Q: The target is tubulin-specific chaperone A from Cunninghamellaceae, or possibly one domain of it: MAPNTKQQIAQMHEQLVHIAQKCSQTAHSNYSADDIRQLQNKLSHIDEKYQEKVLHAQQNSNVDPYEVPGEAQIANELSIVHDAITSMLQNVD

The starting design is a 67-residue minibinder: SSLRETIEILRDLFNRRIRLLERLIRALEGSASPAVIRRLRRLLAKLKREMERSIRRIIRRHRRRRR

In silico complex, binder last:
């Protein structure tokens, strides 16, 4: 993994940790549909950046991004945050 | 929020990811290996199934609260 790519993975990880913390904080409050929409927008932004990175890596190397450890980690974290937001939606009163 | 609003938000959550993945598959079909394309298509199918399951759970929760 190139050093620049390693930094990009670390940045996306930090952003996803921040979103996960926001999910937890929001879940312990009296949250609204607007709170969920804000979390969706944050997740979608990172998801878009990740997909563009995957596209760029595939065009340059033909490596399966889901078998590259750092990229696979980000994909898994995106799914975890997605599932958290989905669960919050299922519990909105 | 209403049941309809909750379902709309959930569909939007899933569809944003689905559209990104569809775009990725289209961009890679000419260049990536068949194995990569098959994996991406399996992920896409999984997201669609998860969306449907999540909608059903929201409807069931709504029905339980009415009882």
């Amino acid at each position: 993994m190139a050093p620049n790519t390693k930094q990009q993975i670390a940045q996306m990880h930090e952003q996803l940790v921040h979103i996960a913390q926001k999910c937890s904080q929001t879940a312990h409050s009296n949250y609204s549909a607007d709170d969920i929409r804000q979390l969706q927008n944050k997740l979608s932004h990172i998801d878009e950046k990740y997909q563009e990175k995957v596209l760029h890596a595939q065009q340059n190397s033909n490596v399966d991004p889901y078998e590259v450890p750092g990229e696979a980690q980000i994909a898994n974290e995106l799914s975890i945050v997605h599932d958290a937001i989905t669960s919050m939606l299922q519990n909105v009163d | 929020s209403s049941l309809r609003e909750t379902i709309e938000i959930l569909r939007d959550l899933f569809n944003r990811r689905i559209r990104l993945l569809e775009r990725l598959i289209r961009a890679l079909e000419g260049s990536a290996s068949p194995a990569v394309i098959r994996r991406l298509r399996r992920l896409l199918a999984k997201l669609k199934r998860e969306m449907e399951r999540s909608i059903r759970r929201i409807i069931r929760r709504h029905r339980r609260r009415r009882r």

Where does it sit?

A: Its two helices lie along a mostly helical site, taking in target residues from A33 to Y66 and from H82 to D93. All structures and binding changes here are computed predictions, not measurements.

Q: Is the predicted effect of the binder mutations L24Q/R57V on affinity positive, negative, or null?

A: Positive, so this mutant becomes the running best, on which the next is built. In helix 1, binder L24 rests against target V54 and L55, whereas glutamine only grazes that area. In helix 2, valine keeps the arginine's contact with target Q90. Binder D12 also gains a hydrogen bond to target Q40. These contacts don't clearly explain the gain.

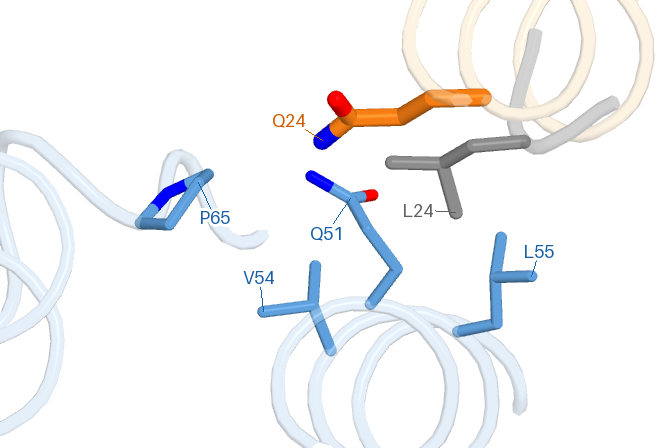
L24Q near target Q51, V54, L55 and P65, with the old side chain gray, the new one orange and target residues blue. These views use one predicted model apiece and draw its polar contacts as dashes; the text follows the consensus of the predictions, so the two can differ.

Q: If L13N/L20F/V36T goes in, is the complex more or less stable?

A: Much less stable, by prediction. Binder L13, in helix 1, nestles against target Q40, H82, I85 and T86; polar asparagine keeps only the first. Phenylalanine at 20 reaches target Y50, Q51, V54 and L55, and threonine at 36 still meets target D64. Binder R17 loses its salt bridge to target D47.

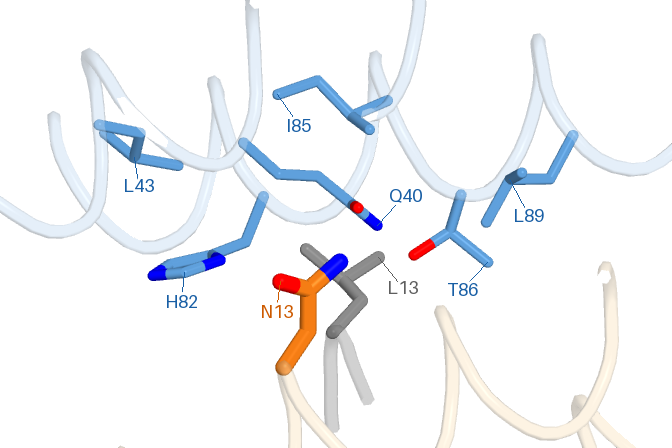
L13N among target Q40, H82, I85 and T86.

Q: Is the mutant with just L13N/L20F a weaker or stronger partner?

A: Far weaker, the model suggests. It cannot be placed reliably on the target, so its contacts are unknown. Still, this pair does the damage without V36T.

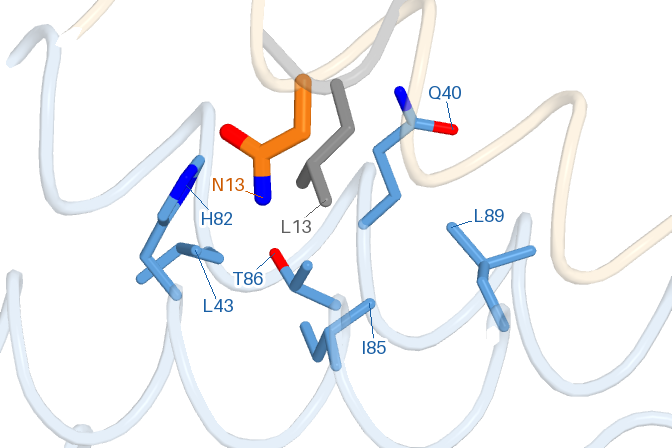
L13N laid onto the earlier design's pose, near target Q40, H82 and I85.

Q: Does L28H/S54H/R61L undermine what the running best does well?

A: Yes, severely, in the prediction. Binder L28 normally touches target Q58, while binder S54 and R61 hydrogen-bond to target Q90. Leucine cannot make arginine's side-chain bonds, which may matter, but there is no dependable structure to check.

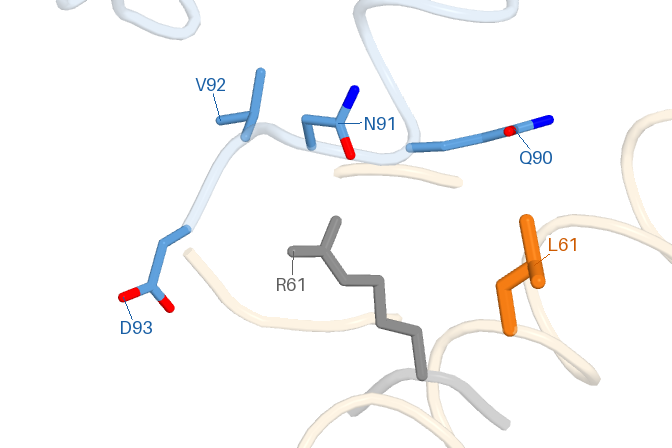
R61L beside target Q90, N91, V92 and D93.

Q: What is the expected effect of R16Q/R17H on affinity?

A: Strongly negative. Binder R16 hydrogen-bonds to target N41, and binder R17 pairs with target D47 while lying against target H82. The mutant's placement is uncertain, but shorter, largely uncharged side chains plausibly cannot span the same contacts.

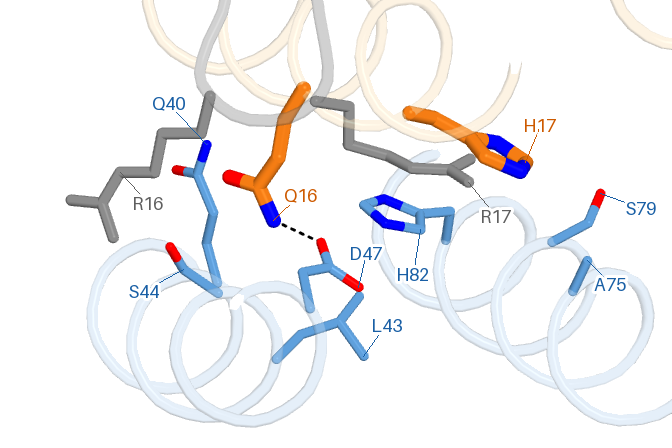
R16Q and R17H near target Q40, S44, D47 and H82.

Q: Would L13A/R17N make the complex more or less stable?

A: Much less stable, as modelled, and no trustworthy arrangement emerges. Both original side chains lean on target H82, so shortening them together probably strips packing from the middle of helix 1.

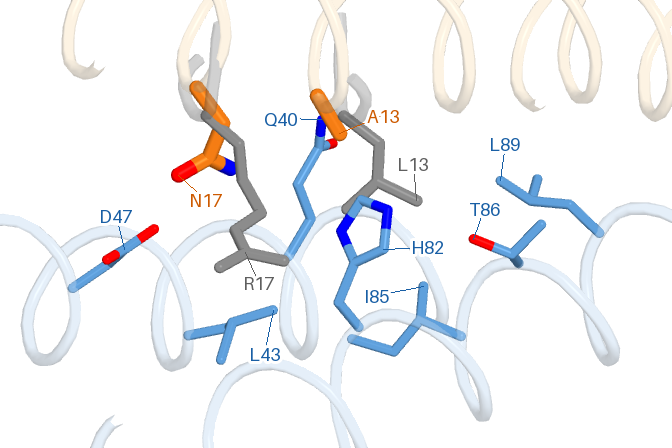
L13A and R17N laid onto the earlier design's pose, near target Q40, D47 and H82.

Q: Does S1F/R39I make a weaker or stronger partner?

A: Weaker, by prediction. At the binder's tip, serine hardly reaches the target, whereas phenylalanine covers target S32, A33, I36 and V92. But binder R39, in helix 2, has salt bridges to target D64 and E67 and rests on target Y66, and isoleucine keeps none of this. That loss may outweigh the new packing.

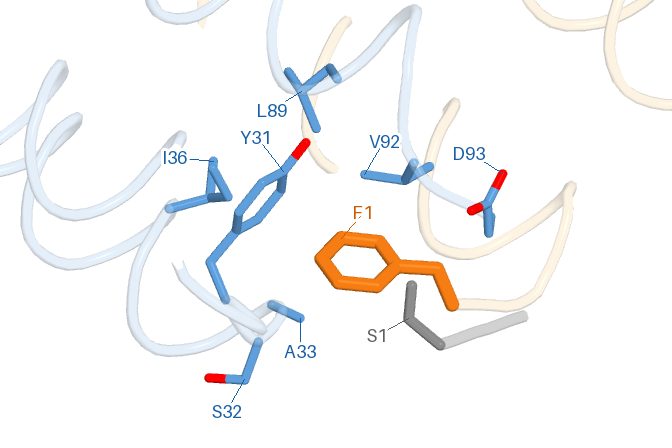
S1F near target S32, A33, I36 and V92.

Q: Does D12R/L13F/I59V undercut the running best?

A: Yes, predicted binding falls sharply. Arginine at 12 gives up aspartate's hydrogen bond to target Q40. Phenylalanine at 13 stays in leucine's spot, trading target T86 for L43, and its bulk may fit less well. Neither side chain at binder position 59 holds a lasting contact.

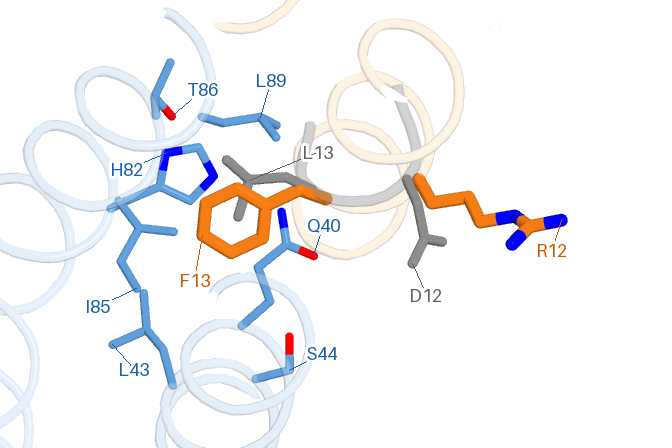
D12R and L13F near target Q40, L43, H82 and I85.

Q: Is T6V/R16K/A32G positive, negative, or null for predicted affinity?

A: Positive, and all three mutations join the running best. Binder T6 only skims target L89 and V92, whereas valine, similar in shape but nonpolar, settles against both. Lysine at 16 loses arginine's hydrogen bond to target N41, and loop position 32 brushes target N62 either way. The hydrophobic match is a plausible cause, though it isn't isolated.

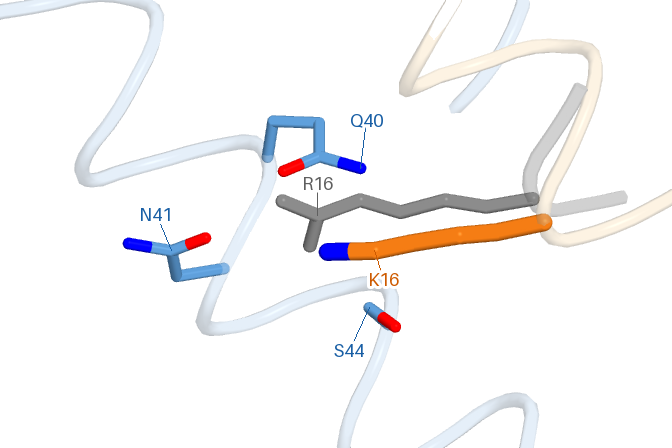
R16K beside target Q40, N41 and S44.

Q: With E5L/L13G/L20F, is the complex more or less stable?

A: About equally stable in the model, so the running best stays. Leucine at 5 removes a negative charge near target D34. Position 20 shifts from target D47, E48 and Q51 to the more hydrophobic patch of Y50, Q51, V54 and L55. Glycine at 13 loses all side-chain packing, leaving a backbone hydrogen bond to target Q40. Gains and losses may cancel.

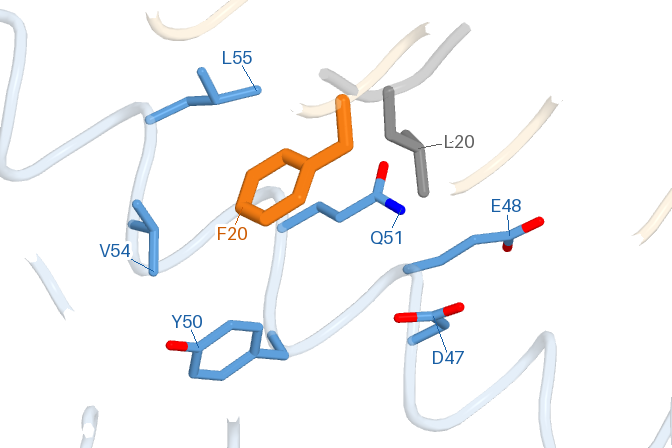
L20F near target D47, E48, Y50, V54 and L55.

Q: Is the L10Y/F14L/K16H mutant a weaker or stronger partner?

A: Far weaker, the prediction says, and its position on the target is unresolved. Binder L10 normally meets target L89, and binder F14 covers target H82 and T86, while binder K16 makes only glancing contact. Resizing two packed hydrophobic residues may spoil the fit of helix 1.

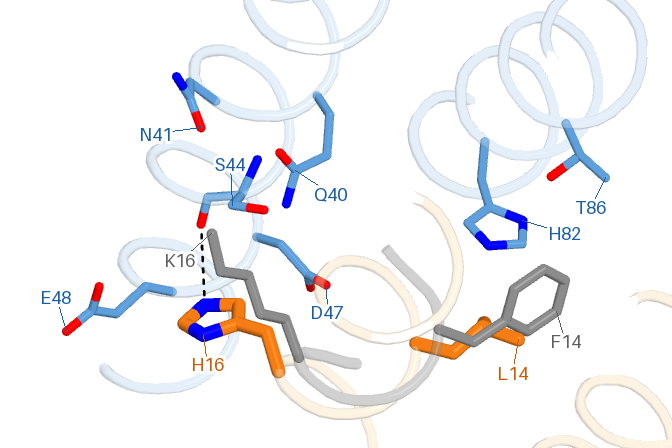
F14L and K16H near target Q40, S44, H82 and T86.

Q: Does R17A/R23K undermine the running best?

A: Yes, heavily, as computed, leaving no reliable structure. Lysine keeps the charge that binder R23 offers target E52, but alanine has neither the charge nor the reach that binder R17 brings to target D47 and H82. That makes position 17 the likelier cause.

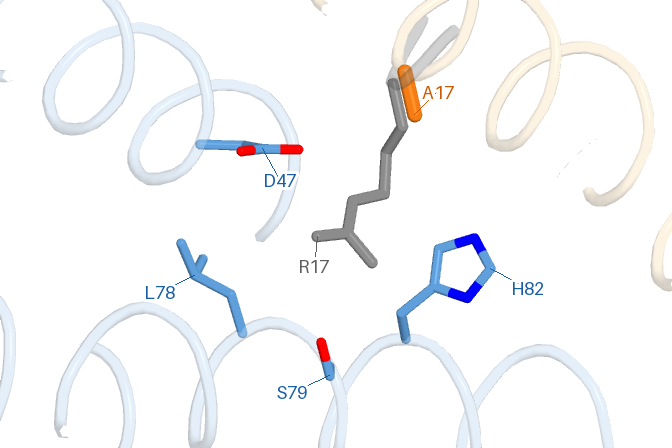
R17A laid onto the earlier design's pose, near target D47, S79 and H82.

Q: Which way does L13N/Q24R/G32A move predicted affinity?

A: Hardly at all, and it isn't kept. Asparagine at 13 loses target I85 but hydrogen-bonds to target H82. Where binder Q24 makes only light contact, the longer arginine bonds to target Q51 and Q58 and lies across V54 and L55, perhaps compensating. Alanine at 32 loses glycine's faint touch on target N62.

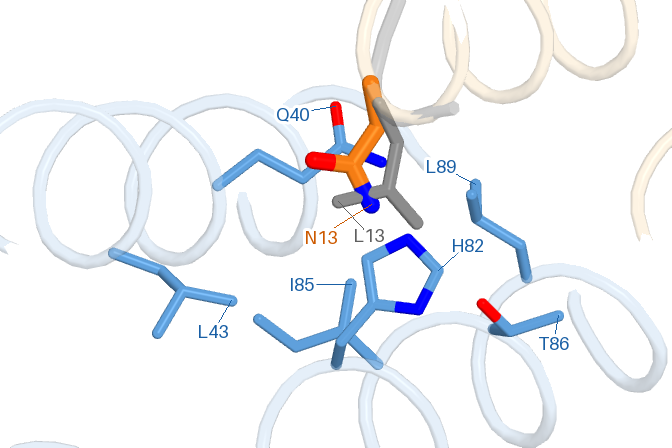
L13N beside target Q40, H82 and I85.

Q: If E5Q/L20F goes in, is the complex more or less stable?

A: More stable, by prediction, making this the running best. Binder E5 sits near the like-charged target D34, and neutral glutamine hydrogen-bonds to it instead. Binder L20 lies partly against acidic target D47 and E48, whereas phenylalanine reaches target Y50, Q51, V54 and L55, a more natural home for a ring. Either mutation may contribute. Unlike the earlier L20F mutants, this one keeps binder L13.

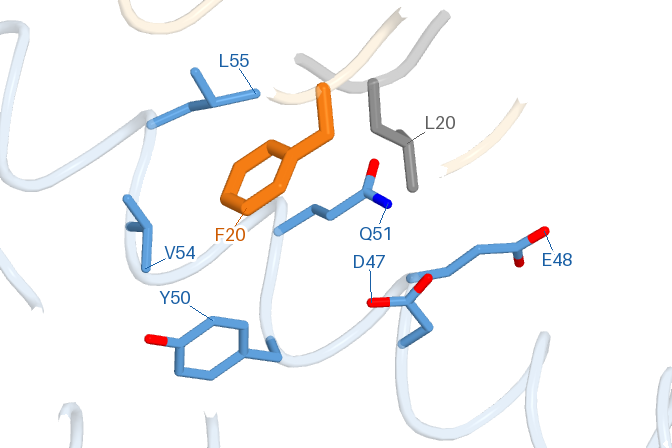
L20F beside target Y50, Q51, V54 and L55.

Q: Is R11Y/R66N a weaker or stronger partner?

A: Neither, the model suggests, so it is left out. These positions, one in each helix, make no sustained target contact before or after, which probably explains the indifference.

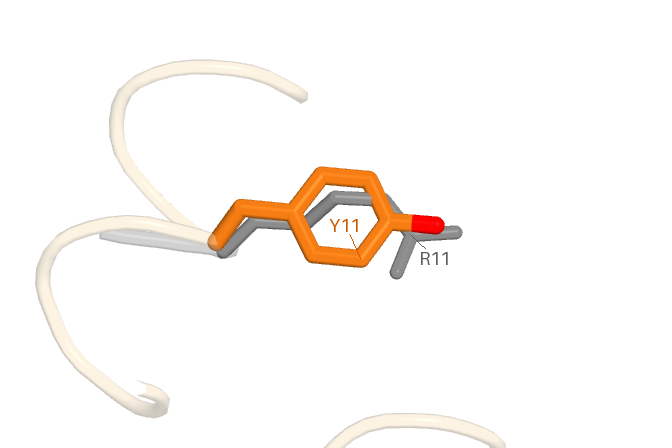
R11Y, with no target residue close enough to be drawn.

Q: Does L13Y/L28A erode what the running best does well?

A: Yes, expected binding drops greatly. Tyrosine keeps leucine's neighbours and adds a hydrogen bond to target H82, yet binder D12 loses target Q40 and binder F14 loses target H82. The larger ring may crowd them out. Alanine at 28 also gives up most of leucine's contact with target Q58.

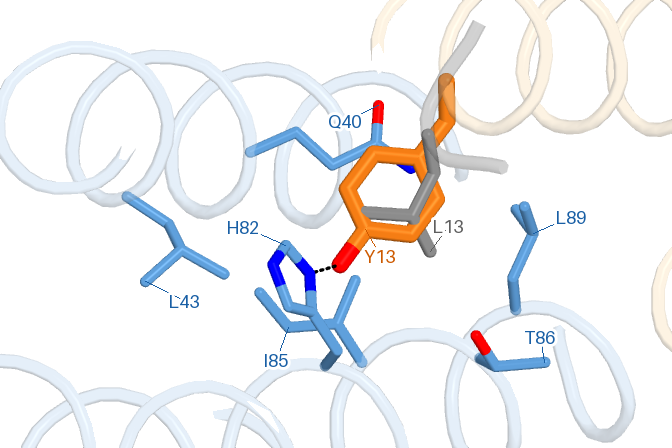
L13Y among target Q40, H82, I85 and T86.

Q: Is the predicted effect of L13N/A27I/G32A positive, negative, or null?

A: Negative. Asparagine bonds to target H82 but loses leucine's packing with target Q40 and I85, and binder D12 again lets go of target Q40. Isoleucine at 27 extends alanine's slight contact to target L55, Q58 and Q59, apparently without making up the difference. Position 32 stays marginal.

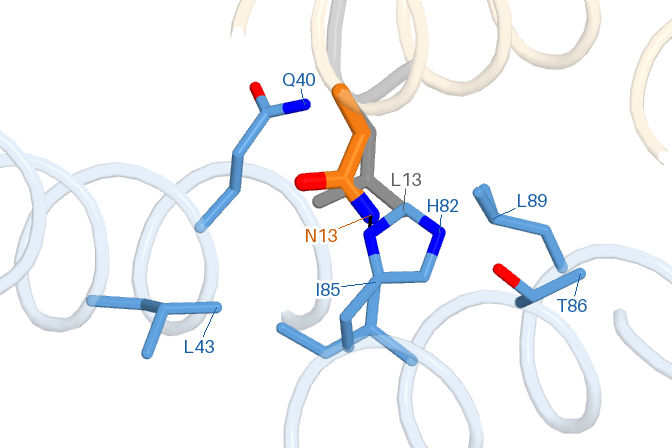
L13N near target Q40, H82 and I85.

Q: Would Q5E/L28H/R61E leave the complex more or less stable?

A: Far less stable, as modelled. Glutamate at 5 swaps the bond to target D34 for a salt bridge with target R37, and histidine at 28 keeps target Q58 while bonding to N62. But glutamate at 61 loses arginine's bonds to the backbone of target N91 and V92, and its salt bridge to target D93. Reversing the charge beside that acidic end is a likely cost.

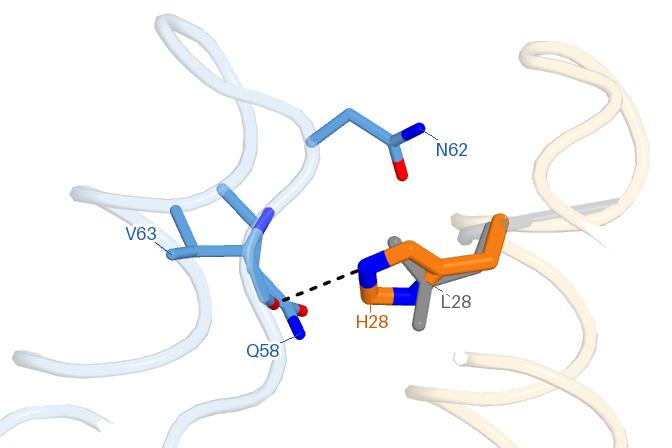
L28H near target Q58, N62 and V63.

Q: Which design is best overall?

A: The one carrying E5Q/T6V/R16K/L20F/L24Q/A32G/R57V, predicted to bind far better than the start and with a confidently modelled interface: SSLRQVIEILRDLFNKRIRFLERQIRALEGSGSPAVIRRLRRLLAKLKREMERSIRVIIRRHRRRRR

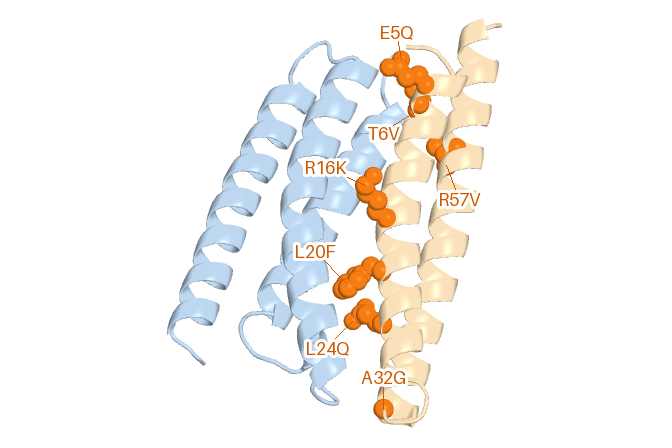
The whole final complex, target pale blue and binder pale orange, with side chains that differ from the start as orange spheres.

Q: What does this target want from a binder?

A: The predictions favor a hydrophobic stripe along helix 1: binder V6, I9 and L10 around target L89, binder L13 and F14 around target H82, and binder F20 on target Y50, V54 and L55. Polar partners flank it, with neutral binder Q5 at target D34, binder D12 at target R37 and Q40, and the long binder R17 at target H82. On helix 2, they favor arginines at 39 and 61, facing the acidic target D64 and D93.

Since the mutations come in groups, individual preferences are inferences. Even so, no mutant replacing binder L13 improves, whether the substitute is smaller, polar or aromatic, and every mutant replacing binder R17 fares far worse. The predictions favor keeping both, and disfavor trading away the salt bridges of helix 2 for extra contacts at the edges.